Side-chain changes in a minibinder against a DUF4160 protein

The target is a DUF4160 domain-containing protein from Bacteroidota. Its binding site spans a helix rich in nonpolar and aromatic side chains, neighboring strands, and loops that offer polar side chains and backbone groups.

Target sequence: MPKIFEYLGILIFFYSNEHEPIHVHAKKGEFESRAAFYIANGVISEIKVTEVKGSKPIIGNDLKDFELFLENYADKIVEKWINYFVYHRNVEFEKITKRLK

The starting binder has 79 residues and three helices: MNLSKKFMNYAKSAAEIIAESFVKLLGITDEKEALKAFKKFIYRMAKKSGELEPSEEDAQELLSEFKKYFEKYLKEANQ

Folding the sequences together gives this model.
């Protein structure tokens, strides 16, 4: 599955999962987590970070970094998701080197 | 009906976010193009999910749901 972003050593990529509408996986070293995007009233109402079965979850400061990334890049993640899954387009990998606030 | 309830719920959620993204993020405003793209997505995802091929009823329900959202967001964008 394609890599879409890297932020502070956290690799973000798409993975196949039919139980959530839009989701990404994040890896840093041995640690892996998943983030699912939930829609309510026509907007993204929640981004829920969960454990990946068989992997140690991203925790601590890395989790805070990942969550901040998700807040800042939600729209771009959705855009890449549509291009990849709906239009079958190749998606650009982007390395984010600036610490987000 | 051929599609599971679980898949139908997934597809309806996807319909809303895909419709909004077409209009607001990708600038896709041609309804015929949008419906065609969404229909292809549904058939592809059903196959990947191990579902039966969508029945005509399944497809129409999902396309109707998508069309509702697409027209809503298109109208909002034209204001």
């Amino acid at each position: 599955m394609p890599k879409i972003f890297e932020y502070l050593g956290i690799l973000i990529f798409f993975y196949s999962n039919e139980h959530e509408p839009i989701h990404v996986h994040a890896k840093k070293g041995e640690f892996e987590s998943r983030a699912a995007f939930y829609i309510a009233n026509g907007v993204i109402s929640e981004i829920k970070v969960t454990e990946v079965k068989g992997s140690k979850p991203i925790i601590g400061n890395d989790l805070k970094d990942f969550e901040l990334f998700l807040e800042n890049y939600a729209d771009k993640i959705v855009e890449k998701w549509i291009n990849y899954f709906v239009y079958h387009r190749n998606v650009e990998f982007e390395k984010i080197t600036k610490r987000l606030k | 009906m051929n599609l599971s309830k679980k898949f139908m719920n997934y597809a309806k959620s996807a319909a809303e976010i895909i419709a909004e993204s077409f209009v607001k993020l990708l600038g896709i405003t041609d309804e015929k193009e949008a419906l065609k793209a969404f229909k292809k997505f549904i058939y592809r995802m059903a196959k990947k999910s191990g579902e039966l091929e969508p029945s005509e009823e399944d497809a129409q329900e999902l396309l109707s749901e998508f069309k509702k959202y697409f027209e809503k967001y298109l109208k909002e964008a034209n204001q």

Each step makes one or more substitutions in the parent, the best design so far, and is judged against it. All structures and outcomes here come from computation, not from experiment.

Step 1. E16H+F41T changes two binder helices at once. E16, in helix 1, rests against target I39 and hydrogen-bonds to the backbone of G42, while F41, in helix 2, meets target W81, F85 and V86. With these substitutions, the binder is likely poorer than the parent, which stays. The variant has no reliably predicted position on the target. Losing either the hydrogen bond or the aromatic ring could be responsible, and this step cannot separate them.

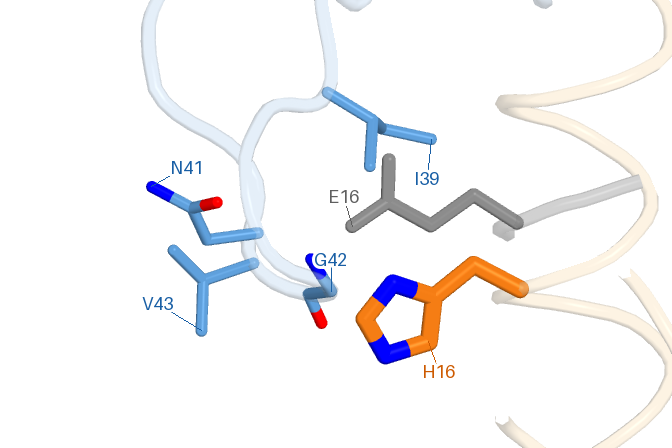
Binder substitution E16H, with the old side chain in gray, the new one in orange, and target I39, N41, G42 and V43 in blue. Here and below, any dashes link polar atoms that lie close in one sampled model; only those that persist from model to model count as bonds in the text.

Step 2. S49D+A77L alters binder S49 in helix 2, which only grazes target E18, and binder A77 in helix 3, which has no consistent contact with the target. After the substitutions, the modelled complex holds together about as before, and the parent is retained. Neither new side chain settles against the target, which probably explains why the added charge and bulk matter so little.

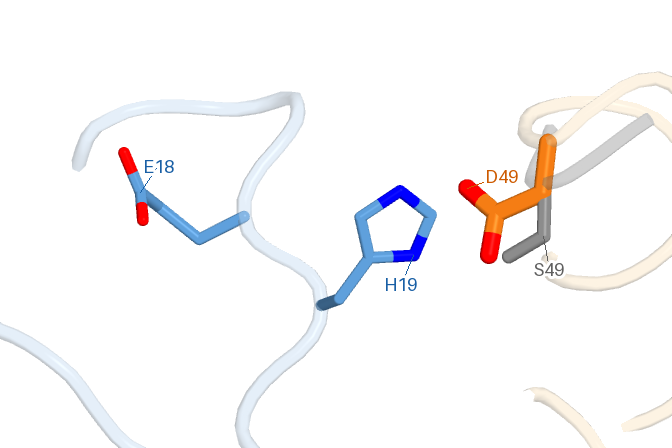
Binder substitution S49D, shown with target E18 and H19.

Step 3. I18T replaces an isoleucine in binder helix 1 that nestles against W81, I82 and V86 on the target helix. By the model's reckoning, the I18T variant is a weaker binder than the parent, and it is dropped. It cannot be placed on the target with confidence. Threonine is smaller and carries a hydroxyl, so it plausibly suits this oily patch less well.

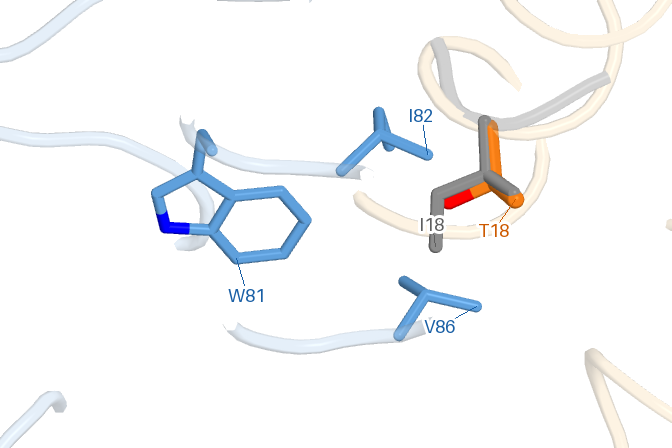
Binder substitution I18T beside target W81, I82 and V86.

Step 4. F41M exchanges the binder phenylalanine lying against target W81, F85 and V86 for methionine. The result is likely a poorer binder than the parent and is set aside. No dependable bound arrangement emerges. Since methionine is also nonpolar, the result suggests that this patch favors the broad, rigid ring over a flexible chain.

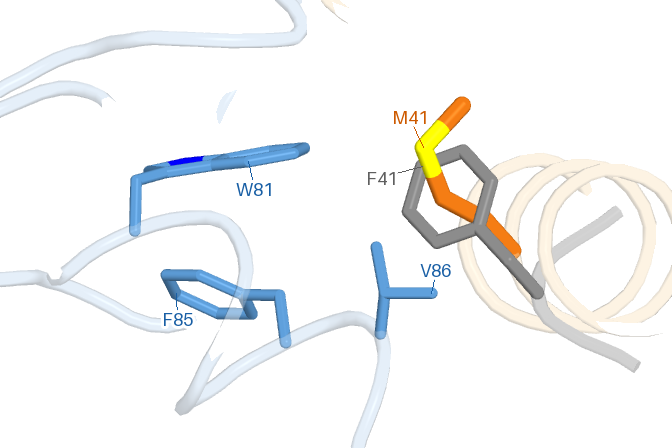
Binder substitution F41M with target W81, F85 and V86.

Step 5. F41D puts aspartate at the same binder position, again removing the ring from target W81, F85 and V86. Owing to F41D, the complex is predicted to weaken, so the parent stays. The variant's placement is too uncertain to read contacts from. A short, charged side chain would probably cover little of the patch, and burying it would mean giving up favorable contact with water.

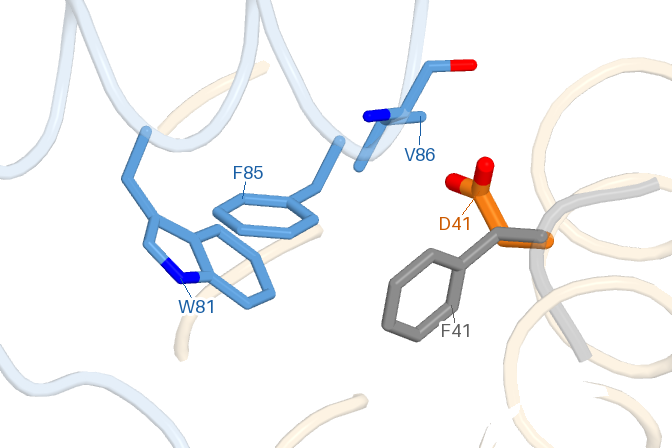
The F41D variant laid onto the parent's pose, with target W81, F85 and V86.

Step 6. F22K swaps in lysine for a phenylalanine in binder helix 1 that touches target I82, V86 and Y87. The model rates the F22K variant a weaker binder than the parent, and it is not kept. Here too, the prediction yields no trustworthy complex. The likely cost is trading an aromatic surface for a flexible, charged chain beside largely nonpolar partners.

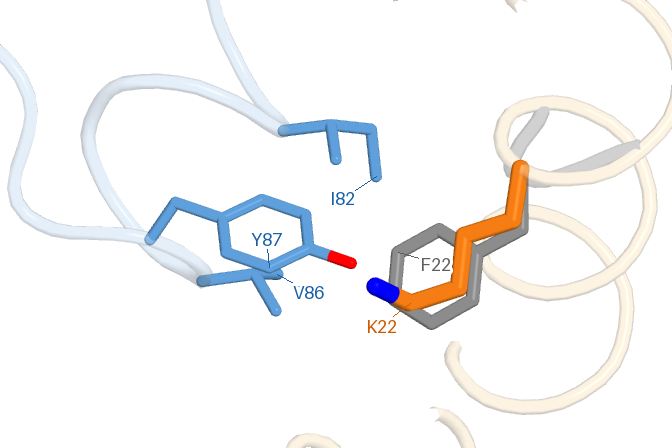
The F22K variant laid onto the parent's pose, with target I82, V86 and Y87.

Step 7. A37E lengthens a small residue in binder helix 2 that sits against target Y87. With A37E, the binder is likely on par with the parent, which is left unchanged. The glutamate still touches Y87. Its carbon stem may supply that contact while the charged tip remains in water.

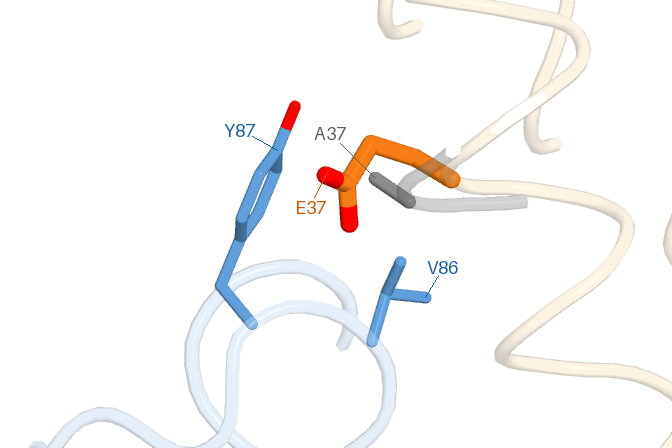
Binder substitution A37E near target V86 and Y87.

Step 8. S21I replaces a serine in binder helix 1 that contacts target I82. The computed complex stays about as stable as before, and the substitution is not carried forward. Isoleucine reaches target I39 and V78 as well as I82. However, binder I17 loses touch with target I22 and I39, and binder Y73 loses its hydrogen bond to the target G42 backbone. The local gain seems to be cancelled by those losses.

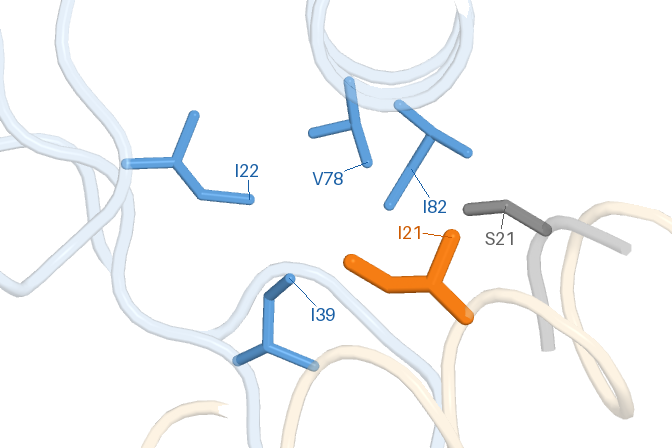
Binder substitution S21I among target I22, I39, V78 and I82.

Step 9. I17F puts an aromatic ring in binder helix 1, where isoleucine leans on the target's strand residues I22 and I39. By the model's reckoning, the I17F variant is a stronger binder, and it becomes the parent. Phenylalanine keeps those contacts and extends to target I44 and V78. The larger side chain appears to fill nonpolar space between the target's strands and helix that isoleucine leaves open.

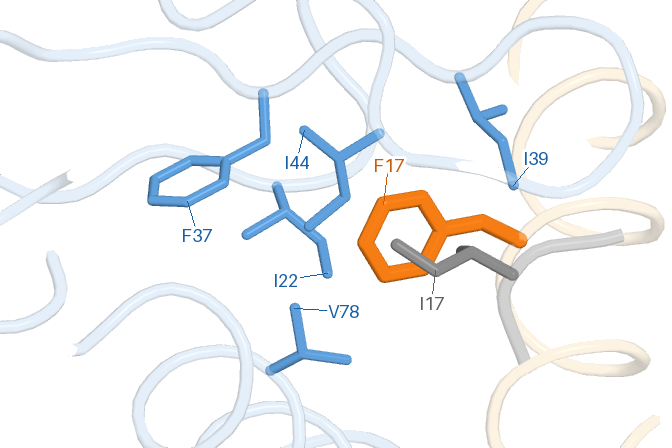
Binder substitution I17F with target I22, F37, I39, I44 and V78.

Step 10. E20Y changes a glutamate one turn further along binder helix 1, which rests on target G42. This likely makes a better binder than the parent, and it is carried forward with I17F. Tyrosine lies across target I39, G42, V43 and I44. Binder F17 gains target F37 and Y38 but lets go of V78, and binder E16 and Y73 lose their hydrogen bonds to the G42 backbone. The benefit could come from wider packing, from removing the glutamate's charge, or from both.

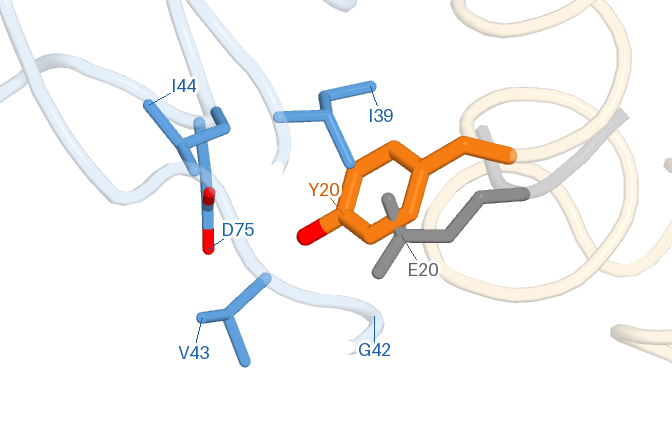
Binder substitution E20Y with target I39, G42, V43, I44 and D75.

Step 11. L25H+A37L alters binder L25 in helix 1, which lies along target D75, V78 and E79, and binder A37, which now only brushes target V86 and Y87. Owing to the pair, the modelled complex weakens sharply, and the parent stays. Histidine retains only D75, while the new leucine contacts Y87. Among other shifts, binder Y20 loses target I44. Because position 37 tolerates glutamate in step 7, the lost packing at 25 is the likelier cause, though neither substitution is tested alone.

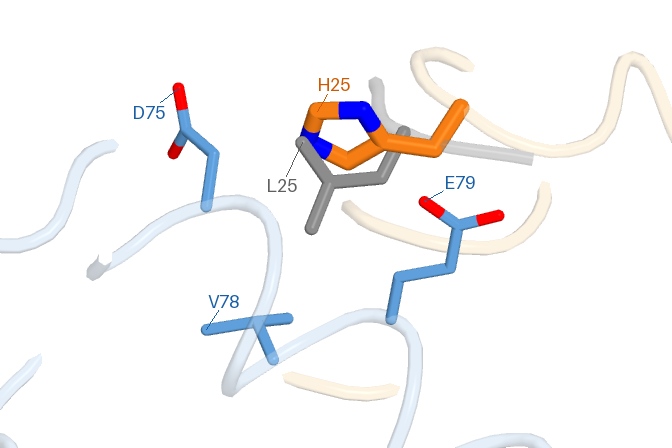
Binder substitution L25H beside target D75, V78 and E79.

Step 12. Y20A trims the binder tyrosine spanning target I39, G42, V43 and I44 to a methyl group. The model ranks the Y20A variant a stronger binder than the parent, which it replaces. Alanine touches only G42. Elsewhere, binder F17 regains target V78 while losing Y38, binder K24 meets target G42, and binder Y73 reaches target N41. Tyrosine and alanine both improve on glutamate, so shedding its charge may be the shared advantage, with the smaller residue perhaps letting its neighbors settle better.

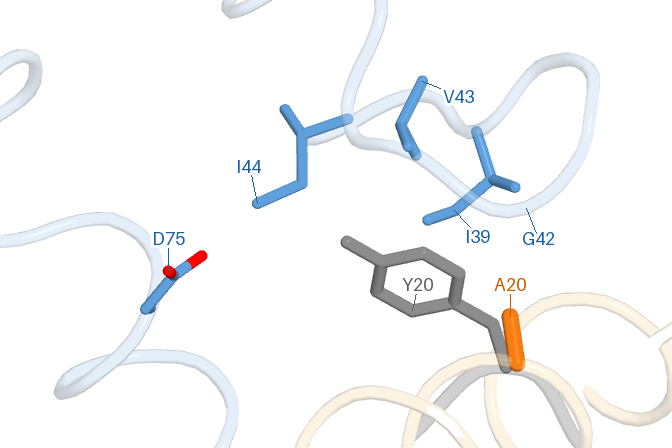
Binder substitution Y20A with target I39, G42, V43, I44 and D75.

Step 13. S21G+Y73F removes the binder serine side chain touching target I82 and the hydroxyl of binder Y73. That helix 3 tyrosine sits against target N41 and G42 and hydrogen-bonds to the G42 backbone. With both changes, the binder is likely better, and it becomes the parent. Glycine just skims I82, and phenylalanine keeps the packing without the hydrogen bond. Binder E16 now bonds to the backbone of target N41 and G42, although binder I18 loses target I82 and binder K24 stops packing against G42. The trimmed surface may fit the target loop better, but neither substitution can take the credit alone.

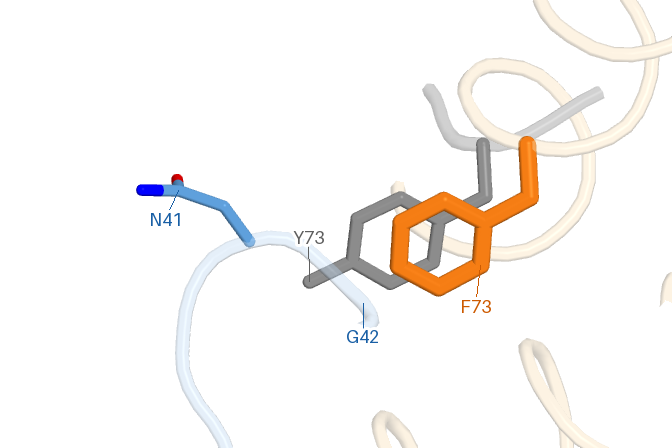
Binder substitution Y73F next to target N41 and G42.

Step 14. E16N shortens and neutralizes the binder glutamate that touches target I39 and hydrogen-bonds to the backbone of N41 and G42. Owing to E16N, the complex is expected to weaken greatly, so the parent is kept. Asparagine makes neither hydrogen bond and scarcely reaches I39. Binder Y10 and F17 also lose contact with target P21. Glutamate's length and carboxylate are probably what allow it to engage this loop.

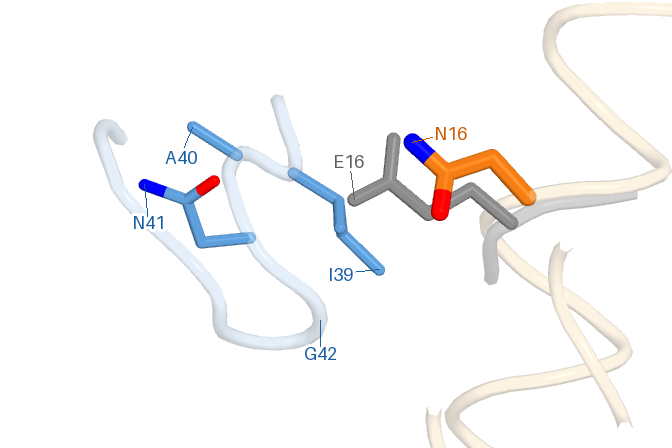
Binder substitution E16N with target I39, A40, N41 and G42.

Step 15. F17D replaces the binder ring that now contacts target P21, I22, F37, Y38 and I39. By the model's reckoning, the F17D variant is a far weaker binder than the parent, and it is discarded. Aspartate touches only I39, and neighboring binder E16 loses both its I39 contact and its hydrogen bond to target G42. New contacts from binder F7 and Y10 to target H19 do not compensate. A small, charged residue presumably leaves this nonpolar hollow underfilled and is costly to bury.

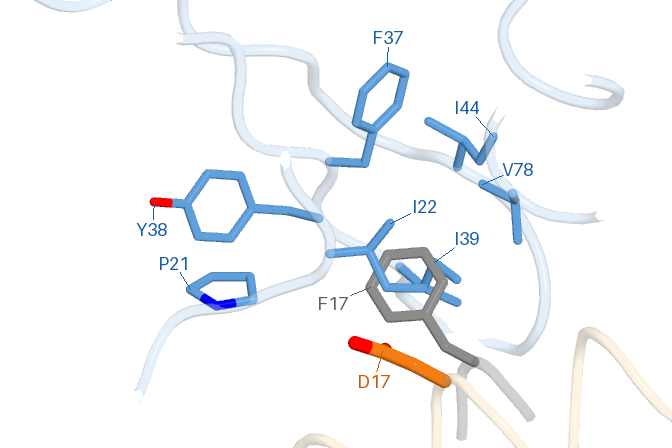
Binder substitution F17D among target P21, I22, F37, Y38, I39, I44 and V78.

Step 16. E16F+L25K changes binder E16, with its target I39 contact and hydrogen bonds to N41 and G42, and binder L25, which rests on target D75, V78 and E79. The pair likely makes a much poorer binder, and the parent stands. Phenylalanine touches I39 and G42, but its ring cannot replace the hydrogen bonds. Lysine keeps the acidic D75 and E79 but loses V78. Any charge attraction seems insufficient to offset these losses, though each substitution's share is unknown.

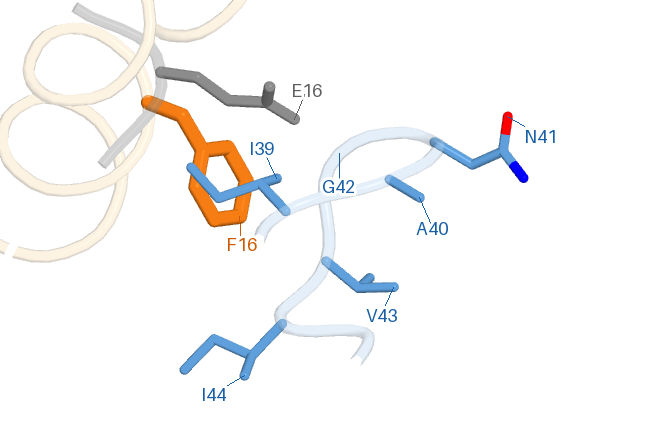
Binder substitution E16F with target residues I39 through I44.

The best design overall is the one from step 13: MNLSKKFMNYAKSAAEFIAAGFVKLLGITDEKEALKAFKKFIYRMAKKSGELEPSEEDAQELLSEFKKYFEKFLKEANQ

It differs from the start by I17F+E20A+S21G+Y73F, is predicted to bind far better, and has a confidently modelled interface.

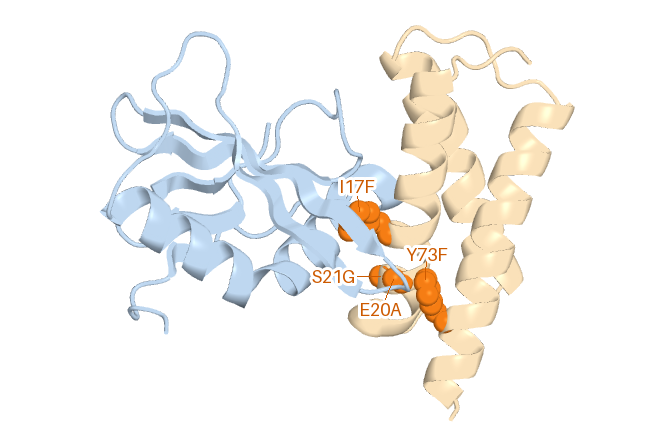
The whole final complex, with the target in pale blue, the binder in pale orange, and side chains that differ from the start as orange spheres.

Against this target, the predictions favor nonpolar coverage of two adjoining surfaces. On the target helix, around W81, I82, F85, V86 and Y87, binder I18, F22 and F41 carry the packing. The polar or charged replacements tried there all fare worse, and even methionine falls short at 41. On the target strands, around I22, F37 and I39, binder position 17 does better with phenylalanine than isoleucine, and far worse with aspartate. Leucine at binder position 25 also looks worth keeping against target V78, although that evidence comes only from paired substitutions.

At the target's N41 and G42 loop, the predictions favor a glutamate at binder position 16, long enough to hydrogen-bond to the backbone, and a small, uncharged residue at 20. Binder G21 and F73 are favored as a pair. Binder R44 hydrogen-bonds to target H88 and the backbone of F85 and V86, but its contribution is untested, while binder positions 37, 49 and 77 appear to tolerate some change. The main things to avoid are charge on the nonpolar patches, a shorter side chain at 16, and bulk added just to make more contacts, since the largest residues tried at 20 and 21 are not those in the best predicted binder.